The binder covers a surface of short strands and neighbouring loops, with a mix of charged and hydrophobic side chains, on an HTH gntR-type domain-containing protein from Rhodobacterales. The binder is a nanobody, numbered sequentially along its chain rather than by an antibody scheme. Nothing here is tested at the bench: every structure and every change in binding comes from a model.

Target sequence: MVQRAKSLTTQVFEELLDDIVLGRRASGTMLSEKAVSQEFGTSKTPVREAFVQLQGLGLVDVLPQRGCLVFSPTVEQVRHLSEMRVILECAAMELAMERAGPATIKALRKHYDRMESRMEAGKHTEFGREDNAFHRVFFEHAGNPALIEAHGLFAPRLQALRTNLQSSDGYLLSKAQADHLAIIEGLENADMDAATTALKKHVSRMIDKYETEGVLLSSATG

Starting nanobody: QVQLQESGGGLVQAGGSLRLSCAASGSISPPYLVDWDRQAPGKQRELVATILVNGRTNYADSVKGRFTISRDNAKNTVYLQMNSLKPEDTAVYYCNAYEKDMGGTISGYWGQGTQVTVSS

Here is the predicted structure of the unmutated complex.
Amino acid sequence: MVQRAKSLTTQVFEELLDDIVLGRRASGTMLSEKAVSQEFGTSKTPVREAFVQLQGLGLVDVLPQRGCLVFSPTVEQVRHLSEMRVILECAAMELAMERAGPATIKALRKHYDRMESRMEAGKHTEFGREDNAFHRVFFEHAGNPALIEAHGLFAPRLQALRTNLQSSDGYLLSKAQADHLAIIEGLENADMDAATTALKKHVSRMIDKYETEGVLLSSATG
Amino acid sequence: QVQLQESGGGLVQAGGSLRLSCAASGSISPPYLVDWDRQAPGKQRELVATILVNGRTNYADSVKGRFTISRDNAKNTVYLQMNSLKPEDTAVYYCNAYEKDMGGTISGYWGQGTQVTVSS
């Protein structure tokens, strides 16, 4: 079977994925096959196929006779996703330090410095991109492609959650940087317990913010 | 297996209020998404209000500010409070619910409807 470089389904999927994780299609938005196919200039078939792929990543839910709902989790679901992030990222951190410790620390410090620069310049979106890259370092250096695949099932949802909770509060960015530095210093001192404790604290801030925002979001009408 | 029962409909004068209830029997707890739809005689069914499992709500423009959707999770019941009713609100009102199981499968359930009649 001969395959083309990039199918219409793949093109639609990638564009919608970016839209969701970058917040251009907000949580709780209802998508239709008709509207999306008109937007992309395609038939409904590649759109339907892309929706199935996005549903496999948990980024949308196809509701029969209603439409395609962009990921809209409860606080409990955010907590469960965050617990899985900690499990996978701690494992990746241990493997990365065992297999490529100096390269891991060098890459972490590079992204840390870039995040400092973005924060000082008020470039919050670019800070977020470097934050994602910082946490990917562990998986990139863990030497286990299966771990990367497992993380890939959760990472887009975690990115979408961070984007949808976006705040102009620079205090949260400075606290994130304090956590990032604590992780790096723990690893430099060969103190895995300190590093993983700092990572757990770092992740818990997203849960805390979602609990606060979730209460505010639910109060609009009852 | 899951069944939805609407209640609270009836005859009311323009400017009056009604509260519709949608009670679920079975193990929907909490429903992933609940809609109230309505259909007037000879017209297309239209979405009136939505409540998501995370508490977000959405309303049709024609009812914004007059209708409020809410839920009581302890009673597994969703409500539609309808204030400042107008004759054009006359319709059969349907409750529809979607459940998402642990495997991510979406199942839809549709109620039988309750008549609301607003006299001028």
């Amino acid at each position: 079977m001969v395959q083309r470089a990039k199918s219409l389904t793949t093109q639609v999927f990638e564009e919608l994925l970016d839209d969701i994780v970058l917040g251009r299609r907000a949580s709780g938005t209802m998508l239709s096959e008709k509207a999306v196919s008109q937007e992309f200039g395609t038939s409904k078939t590649p759109v339907r196929e892309a929706f199935v792929q996005l549903q496999g990543l948990g980024l949308v839910d196809v509701l029969p006779q209603r439409g395609c709902l962009v990921f809209s989790p409860t606080v409990e679901q955010v907590r469960h996703l965050s617990e899985m992030r900690v499990i996978l990222e701690c494992a990746a951190m241990e493997l990365a330090m065992e297999r490529a410790g100096p390269a891991t620390i060098k890459a972490l410090r590079k992204h840390y410095d870039r995040m400092e620069s973005r924060m000082e310049a008020g470039k919050h979106t670019e800070f977020g991109r470097e934050d994602n890259a910082f946490h990917r370092v562990f998986f990139e250096h863990a030497g286990n492609p299966a771990l990367i695949e497992a993380h890939g099932l959760f990472a887009p949802r975690l990115q979408a959650l961070r984007t949808n909770l976006q705040s102009s509060d620079g205090y949260l960015l400075s606290k994130a940087q304090a956590d990032h530095l604590a992780i790096i210093e723990g690893l430099e001192n060969a103190d895995m317990d300190a590093a993983t404790t700092a990572l757990k604290k770092h992740v818990s801030r997203m849960i805390d913010k979602y609990e606060t925002e979730g209460v505010l979001l639910s109060s609009a009408t009852g | 297996q899951v069944q939805l029962q609407e209640s609270g409909g009836g005859l009311v004068q323009a400017g009056g209020s009604l509260r519709l209830s949608c009670a679920a029997s079975g193990s929907i707890s909490p429903p992933y998404l609940v809609d109230w739809d309505r259909q007037a005689p000879g017209k297309q069914r239209e979405l009136v209000a939505t409540i998501l499992v995370n508490g977000r709500t959405n309303y049709a423009d024609s009812v914004k500010g007059r209708f409020t959707i809410s839920r009581d999770n302890a009673k597994n019941t969703v409500y539609l409070q309808m204030n400042s009713l107008k004759p054009e609100d006359t319709a059969v009102y349907y409750c529809n619910a979607y459940e998402k199981d642990m495997g991510g499968t979406i199942s839809g359930y549709w109620g039988q409807g309750t008549q609301v009649t607003v006299s001028s």

Each mutant is made from, and compared with, the parent sequence, meaning the best design so far. All swaps are in the binder.

## Mutant 1: S29F

The binder's Ser29, in CDR1, has no lasting contact with the target. Might the S29F mutant be expected to bind more poorly?

Prediction: No; binding should be similar. Phe29 finds no partner either, so the ring seems to have nothing to add. The parent sequence stands.

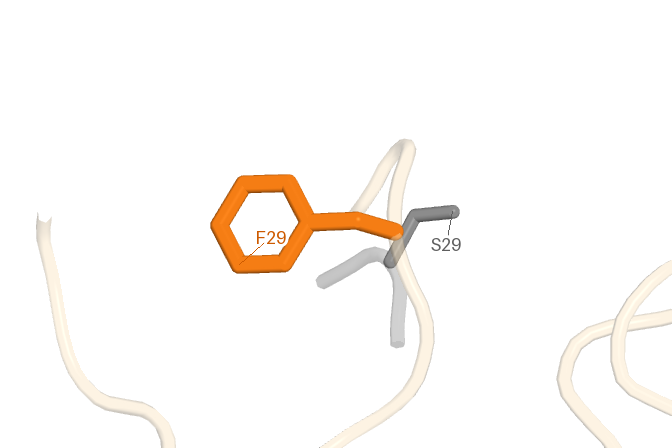
S29F, with no target residue near enough to draw; in close-ups the old side chain is gray, the new one orange and target residues blue. These views use one predicted model apiece and draw its polar contacts as dashes; the discussion ignores those that don't recur across predictions.

## Mutant 2: T57H and K100Y

Thr57, in CDR2, only grazes the target's Thr221, while Lys100, in CDR3, lies against the target's Asp61 and forms a salt bridge with it. True or false: T57H with K100Y is predicted to weaken binding.

Prediction: True, and greatly. The model cannot place this mutant reliably on the target. Tyrosine lacks the positive charge that pairs with Asp61, a plausible cause, though the two swaps are not separated. Both are dropped.

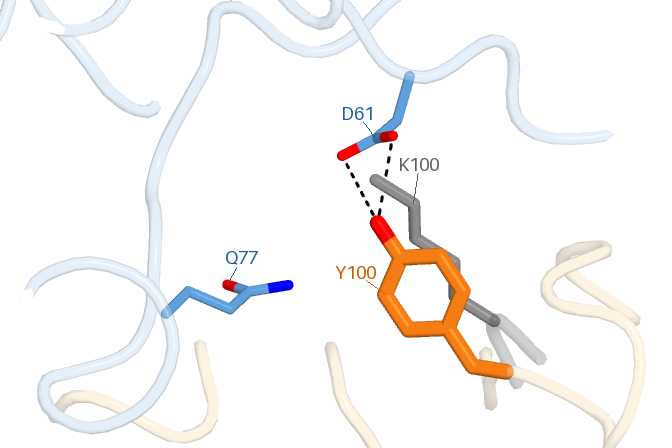
K100Y, with the target's Asp61 and Gln77.

## Mutant 3: Y59F

Consider Y59F, which removes the hydroxyl from a CDR2 tyrosine with no stable target contact. Does it raise, lower or preserve predicted binding?

Prediction: It preserves it. Phe59 also stays out of steady contact, so the hydroxyl appears unimportant here. The parent sequence is unchanged.

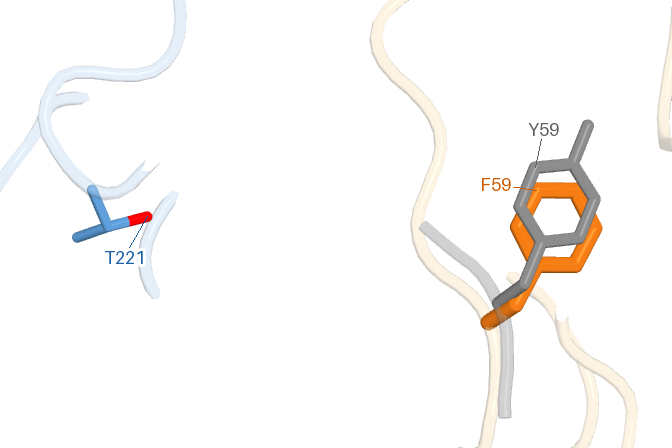
Y59F, with the target's Thr221.

## Mutant 4: L52I

Leu52, in CDR2, rests against the target's Leu69. Might L52I be expected to bind more poorly?

Prediction: No; it should bind better. Ile52 keeps Leu69 and also reaches the target's Gly28. Nearby, the binder's Leu33 now meets the target's Leu63, and its Asn54 trades a hydrogen bond to the target's Ser72 for packing against it. Isoleucine branches closer to the backbone than leucine, which may fit the space beside a glycine more snugly. L52I joins the parent sequence.

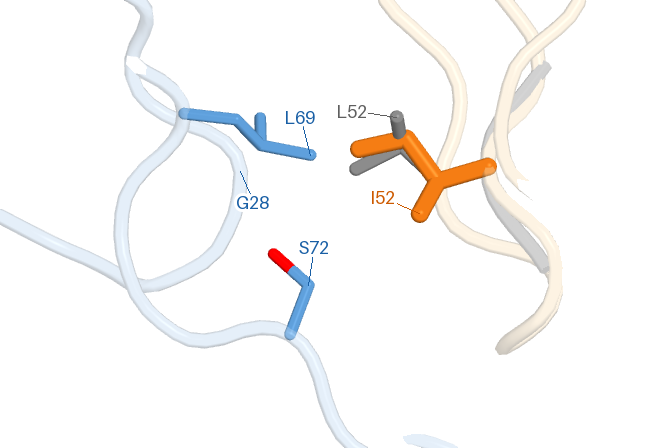
L52I, with the target's Gly28, Leu69 and Ser72.

## Mutant 5: V53S

Val53, in CDR2, sits against the target's Thr74. True or false: V53S makes the nanobody a weaker binder in the model.

Prediction: True, it becomes weaker. The smaller, polar Ser53 hardly reaches Thr74. The binder's Asn54 recovers its hydrogen bond to Ser72, but that apparently does not repay the lost packing. This mutant is set aside.

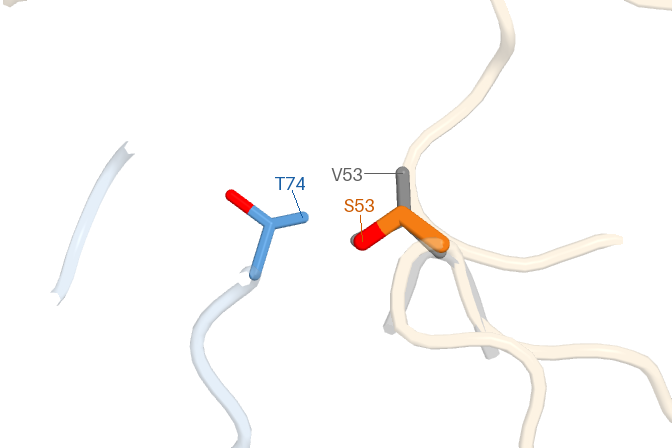
V53S, with the target's Thr74.

## Mutant 6: V53S and R56I

Consider V53S together with R56I. Val53 leans on the target's Thr74, while Arg56, also in CDR2, hydrogen-bonds to the backbone of the target's Ser27 and lies along Leu217 and Ser218. Does the pair raise, lower or preserve predicted binding?

Prediction: It raises it. Ile56 gives up arginine's contacts and settles against the target's Leu216. Ser53 again just brushes Thr74, and the binder's Ile106 loses touch with the target's Pro64. Since V53S alone is unfavorable in the same parent, R56I probably supplies the gain, perhaps by covering a leucine with a compact hydrophobic group. Both swaps are carried forward.

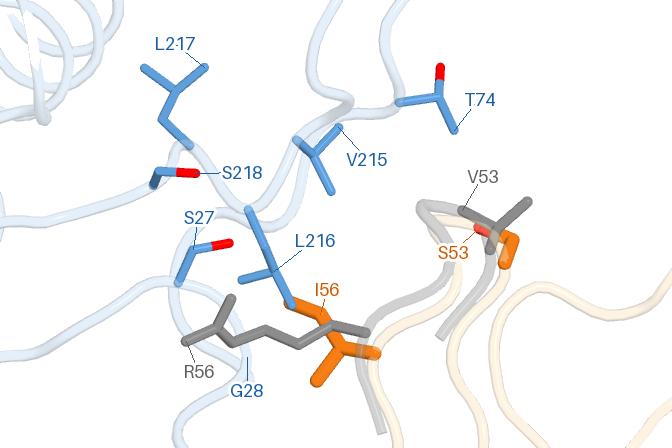
R56I and V53S, with the target's Ser27, Gly28, Thr74 and Val215 through Ser218.

## Mutant 7: D35Y and T50I

Two binder residues hold the target's Arg66: Asp35, in CDR1, through packing and a salt bridge, and Thr50, in CDR2, through a hydrogen bond. Might D35Y with T50I be expected to bind more poorly?

Prediction: Yes, poorer binding is expected. Both new side chains touch the target's Met30, and Tyr35 still lies against Arg66, but the salt bridge and hydrogen bond are gone. Hydrogen bonds appear elsewhere, while the binder's Tyr32, Asn54 and Tyr98 each lose some packing. Arg66 seems to prefer polar partners to extra hydrophobic bulk, although neither swap can be blamed alone. Neither is kept.

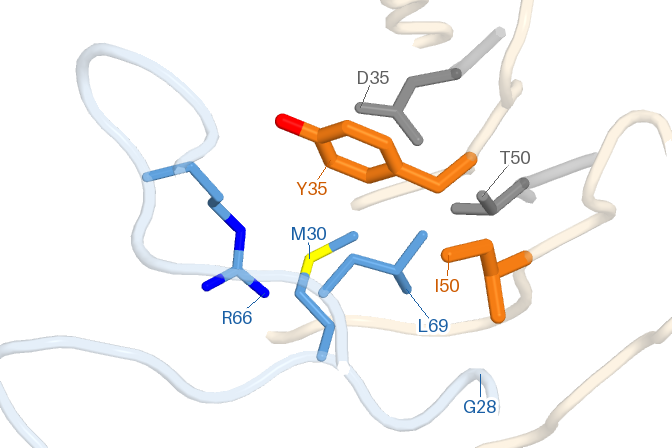
D35Y and T50I, with the target's Gly28, Met30, Arg66 and Leu69.

## Mutant 8: N54K and Y98W

Asn54, in CDR2, now hydrogen-bonds to the backbone of the target's Ser72 and Pro73, and nestles against them, Thr74 and Val215. Tyr98, in CDR3, contacts the target's Leu63, Pro64 and Arg66 and hydrogen-bonds to the Pro64 backbone. True or false: N54K with Y98W weakens modelled binding.

Prediction: True, by a wide margin. Lys54 holds none of asparagine's contacts, whereas Trp98 loses only the packing on Pro64. That casts suspicion on the long, charged lysine, but this mutant alone cannot settle the matter. The parent sequence stays.

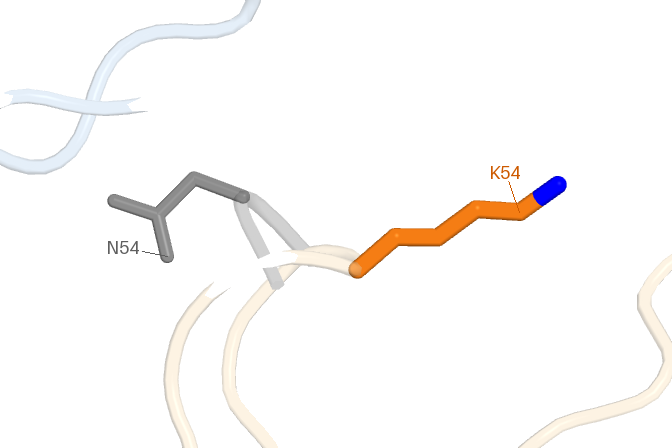
N54K, with the old binder laid onto the new pose and no target residue near enough to draw.

## Mutant 9: Y32R

Consider Y32R in CDR1. Tyr32 hydrogen-bonds to the target's Asp61 and spreads across Asp61, Leu63 and Leu69. Does the swap raise, lower or preserve predicted binding?

Prediction: It preserves it. Arg32 forms a salt bridge with Asp61 and a hydrogen bond to the backbone of the target's Ser72, and the binder's Ile106 returns to Pro64. These gains may roughly balance the loss of the ring's packing. The parent sequence retains tyrosine.

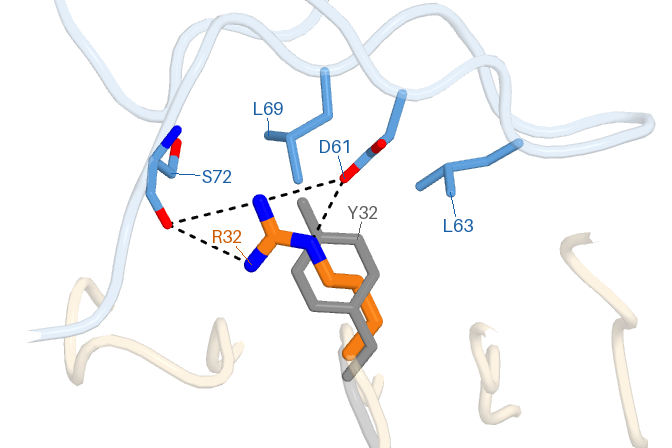
Y32R, with the target's Asp61, Leu63, Leu69 and Ser72.

## Mutant 10: Y98N

Tyr98 covers the target's Leu63, Pro64 and Arg66 and bonds to the Pro64 backbone. Might Y98N be expected to bind more poorly?

Prediction: Yes, far poorer binding is expected. The model finds no trustworthy arrangement for the complex. Asparagine can form hydrogen bonds, but it is probably too short and polar to replace a broad aromatic surface. The swap is discarded.

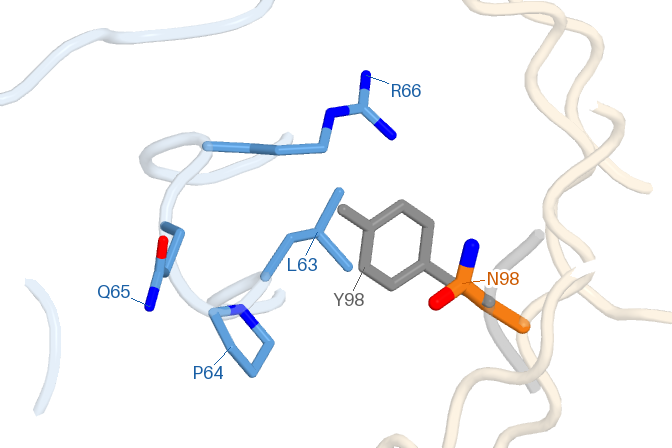
Y98N, with the target's Leu63, Pro64, Gln65 and Arg66.

## Mutant 11: P31L

Pro31, in CDR1, makes no persistent contact with the target. True or false: P31L is predicted to make the nanobody a weaker binder.

Prediction: False, it becomes a stronger one. Leu31 has no steady partner either, so contacts do not explain the gain. Removing proline's backbone constraint might let the loop carrying Tyr32 and Leu33 sit more comfortably, but that is conjecture. P31L enters the parent sequence.

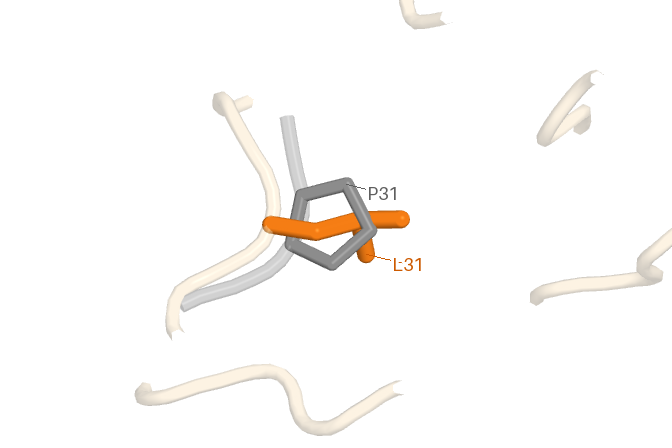
P31L, with no target residue near enough to draw.

## Mutant 12: I52L

Consider I52L, which restores the starting residue where Ile52 touches the target's Gly28 and Leu69. Does it raise, lower or preserve predicted binding?

Prediction: It lowers it. Leu52 keeps Leu69 but loses Gly28, mirroring mutant 4. The two side chains are isomers, so shape is the likely difference. Isoleucine stays.

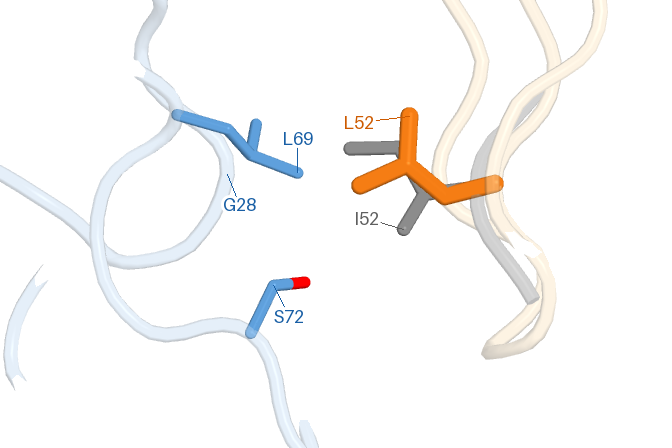
I52L, with the target's Gly28, Leu69 and Ser72.

## Mutant 13: Y98W

Here Y98W comes alone, replacing the tyrosine that lies over the target's Leu63, Pro64 and Arg66. Might this mutant be expected to bind more poorly?

Prediction: No; binding should be similar. Trp98 keeps Leu63, Arg66 and the hydrogen bond to the Pro64 backbone, though not the packing on Pro64. The binder's Trp110 picks up the target's Gln65, while its Tyr32 slips off Leu63. Either large aromatic seems to serve, which points to N54K as the main problem in mutant 8. The parent sequence keeps tyrosine.

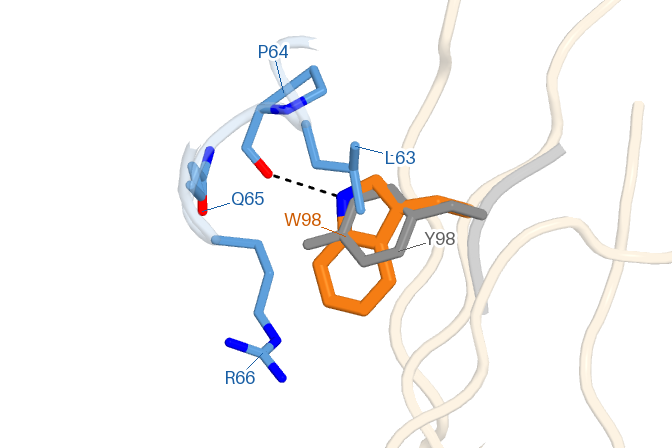
Y98W, with the target's Leu63, Pro64, Gln65 and Arg66.

## Mutant 14: L33K and D35G

In CDR1, Leu33 sits against the target's Leu63 and Leu69, and Asp35 pairs with its Arg66. True or false: L33K with D35G weakens predicted binding.

Prediction: True, severely. The mutant cannot be positioned with confidence. Lysine would bring a charge to two leucines, and glycine would remove the salt bridge to Arg66. Either or both could be responsible, and neither is kept.

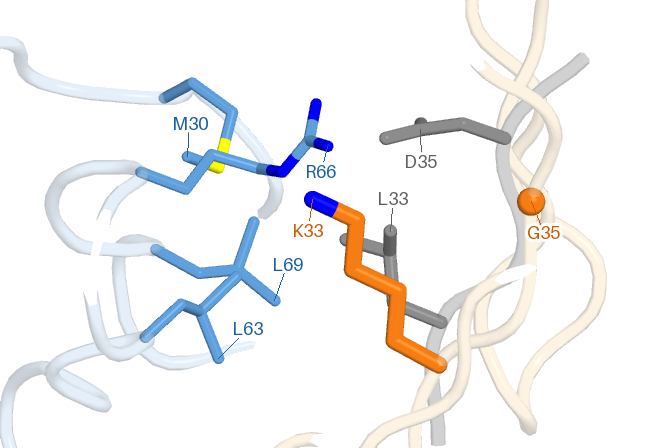
L33K and D35G, with the target's Met30, Leu63, Arg66 and Leu69.

## Mutant 15: I56N

Consider I56N, at a residue that now touches the target's Ser27 and Leu216. Does it raise, lower or preserve predicted binding?

Prediction: It lowers it. Asn56 leaves both partners and contacts the target's Leu217 instead. Arginine and asparagine both miss Leu216, suggesting that this spot suits a hydrophobic side chain. Ile56 remains.

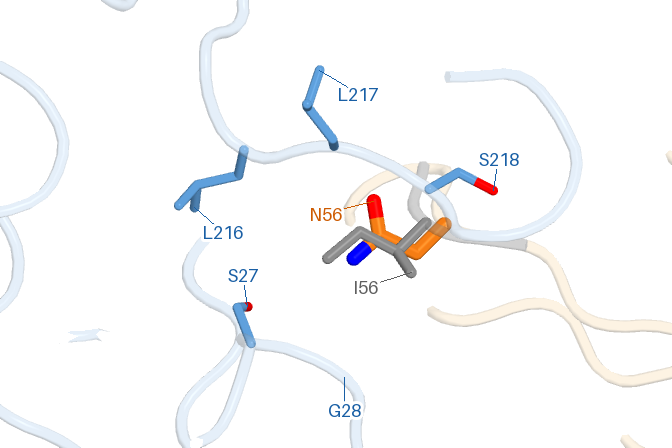
I56N, with the target's Ser27, Gly28, Leu216, Leu217 and Ser218.

## Mutant 16: D35E

Asp35 lies against the target's Arg66 in a salt bridge. Might D35E, which keeps the charge and adds one methylene, be expected to bind more poorly?

Prediction: Yes, weaker binding is expected. Glu35 retains the salt bridge, but the binder's Thr50 loses its hydrogen bond to Arg66 and its Leu33 loses the target's Leu63. The extra length probably disturbs a close-fitting arrangement. Aspartate stays.

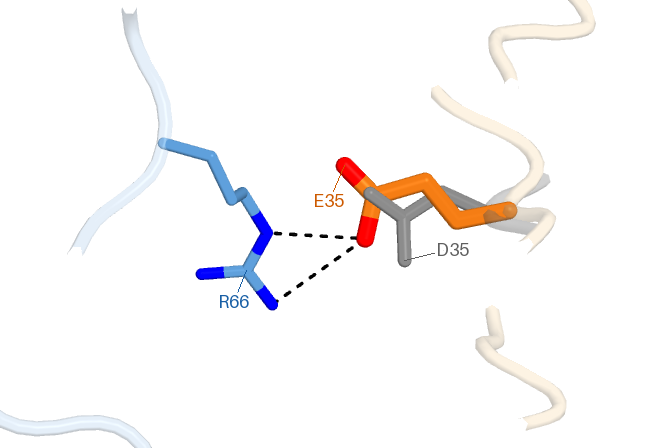
D35E, with the target's Arg66.

## What this target wants

The best design is mutant 11, which carries P31L, L52I, V53S and R56I. It is predicted to bind far better than the starting nanobody, and its interface is modelled with confidence.

Final nanobody: QVQLQESGGGLVQAGGSLRLSCAASGSISPLYLVDWDRQAPGKQRELVATIISNGITNYADSVKGRFTISRDNAKNTVYLQMNSLKPEDTAVYYCNAYEKDMGGTISGYWGQGTQVTVSS

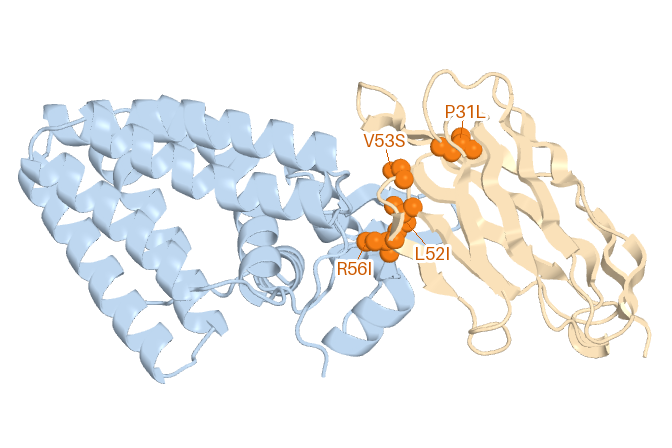
The whole final complex, with the target pale blue, the binder pale orange and the side chains that differ from the start as orange spheres.

The predictions favor polar partners for the target's two central charges. Arg66 is best served by the binder's short Asp35 together with Thr50. Asp61 pairs with Lys100 and with Tyr32, where arginine does about as well.

Around these, the predictions favor close hydrophobic packing. Binder position 98 needs a large aromatic, tyrosine or tryptophan, over the target's Leu63 and Arg66. Leu33 covers the target's Leu63 and Leu69, and Ile106 adds contacts to Asp61, Leu63 and Pro64. Isoleucine is preferred at position 52, against Gly28 and Leu69, and at position 56, against Ser27 and Leu216. The small amide of Asn54 suits the backbone of the target's Ser72 and Pro73. Leucine is favored over proline at position 31 for reasons that remain unclear, while Ser53 is probably just a passenger.

The changes to avoid, according to the model, are a small polar residue at 98, leucine at 52, a polar residue at 56 and a longer acid at 35. Lysine at 33 or 54, and losing the charge at 35 or 100, also look risky, though these appear only in double mutants.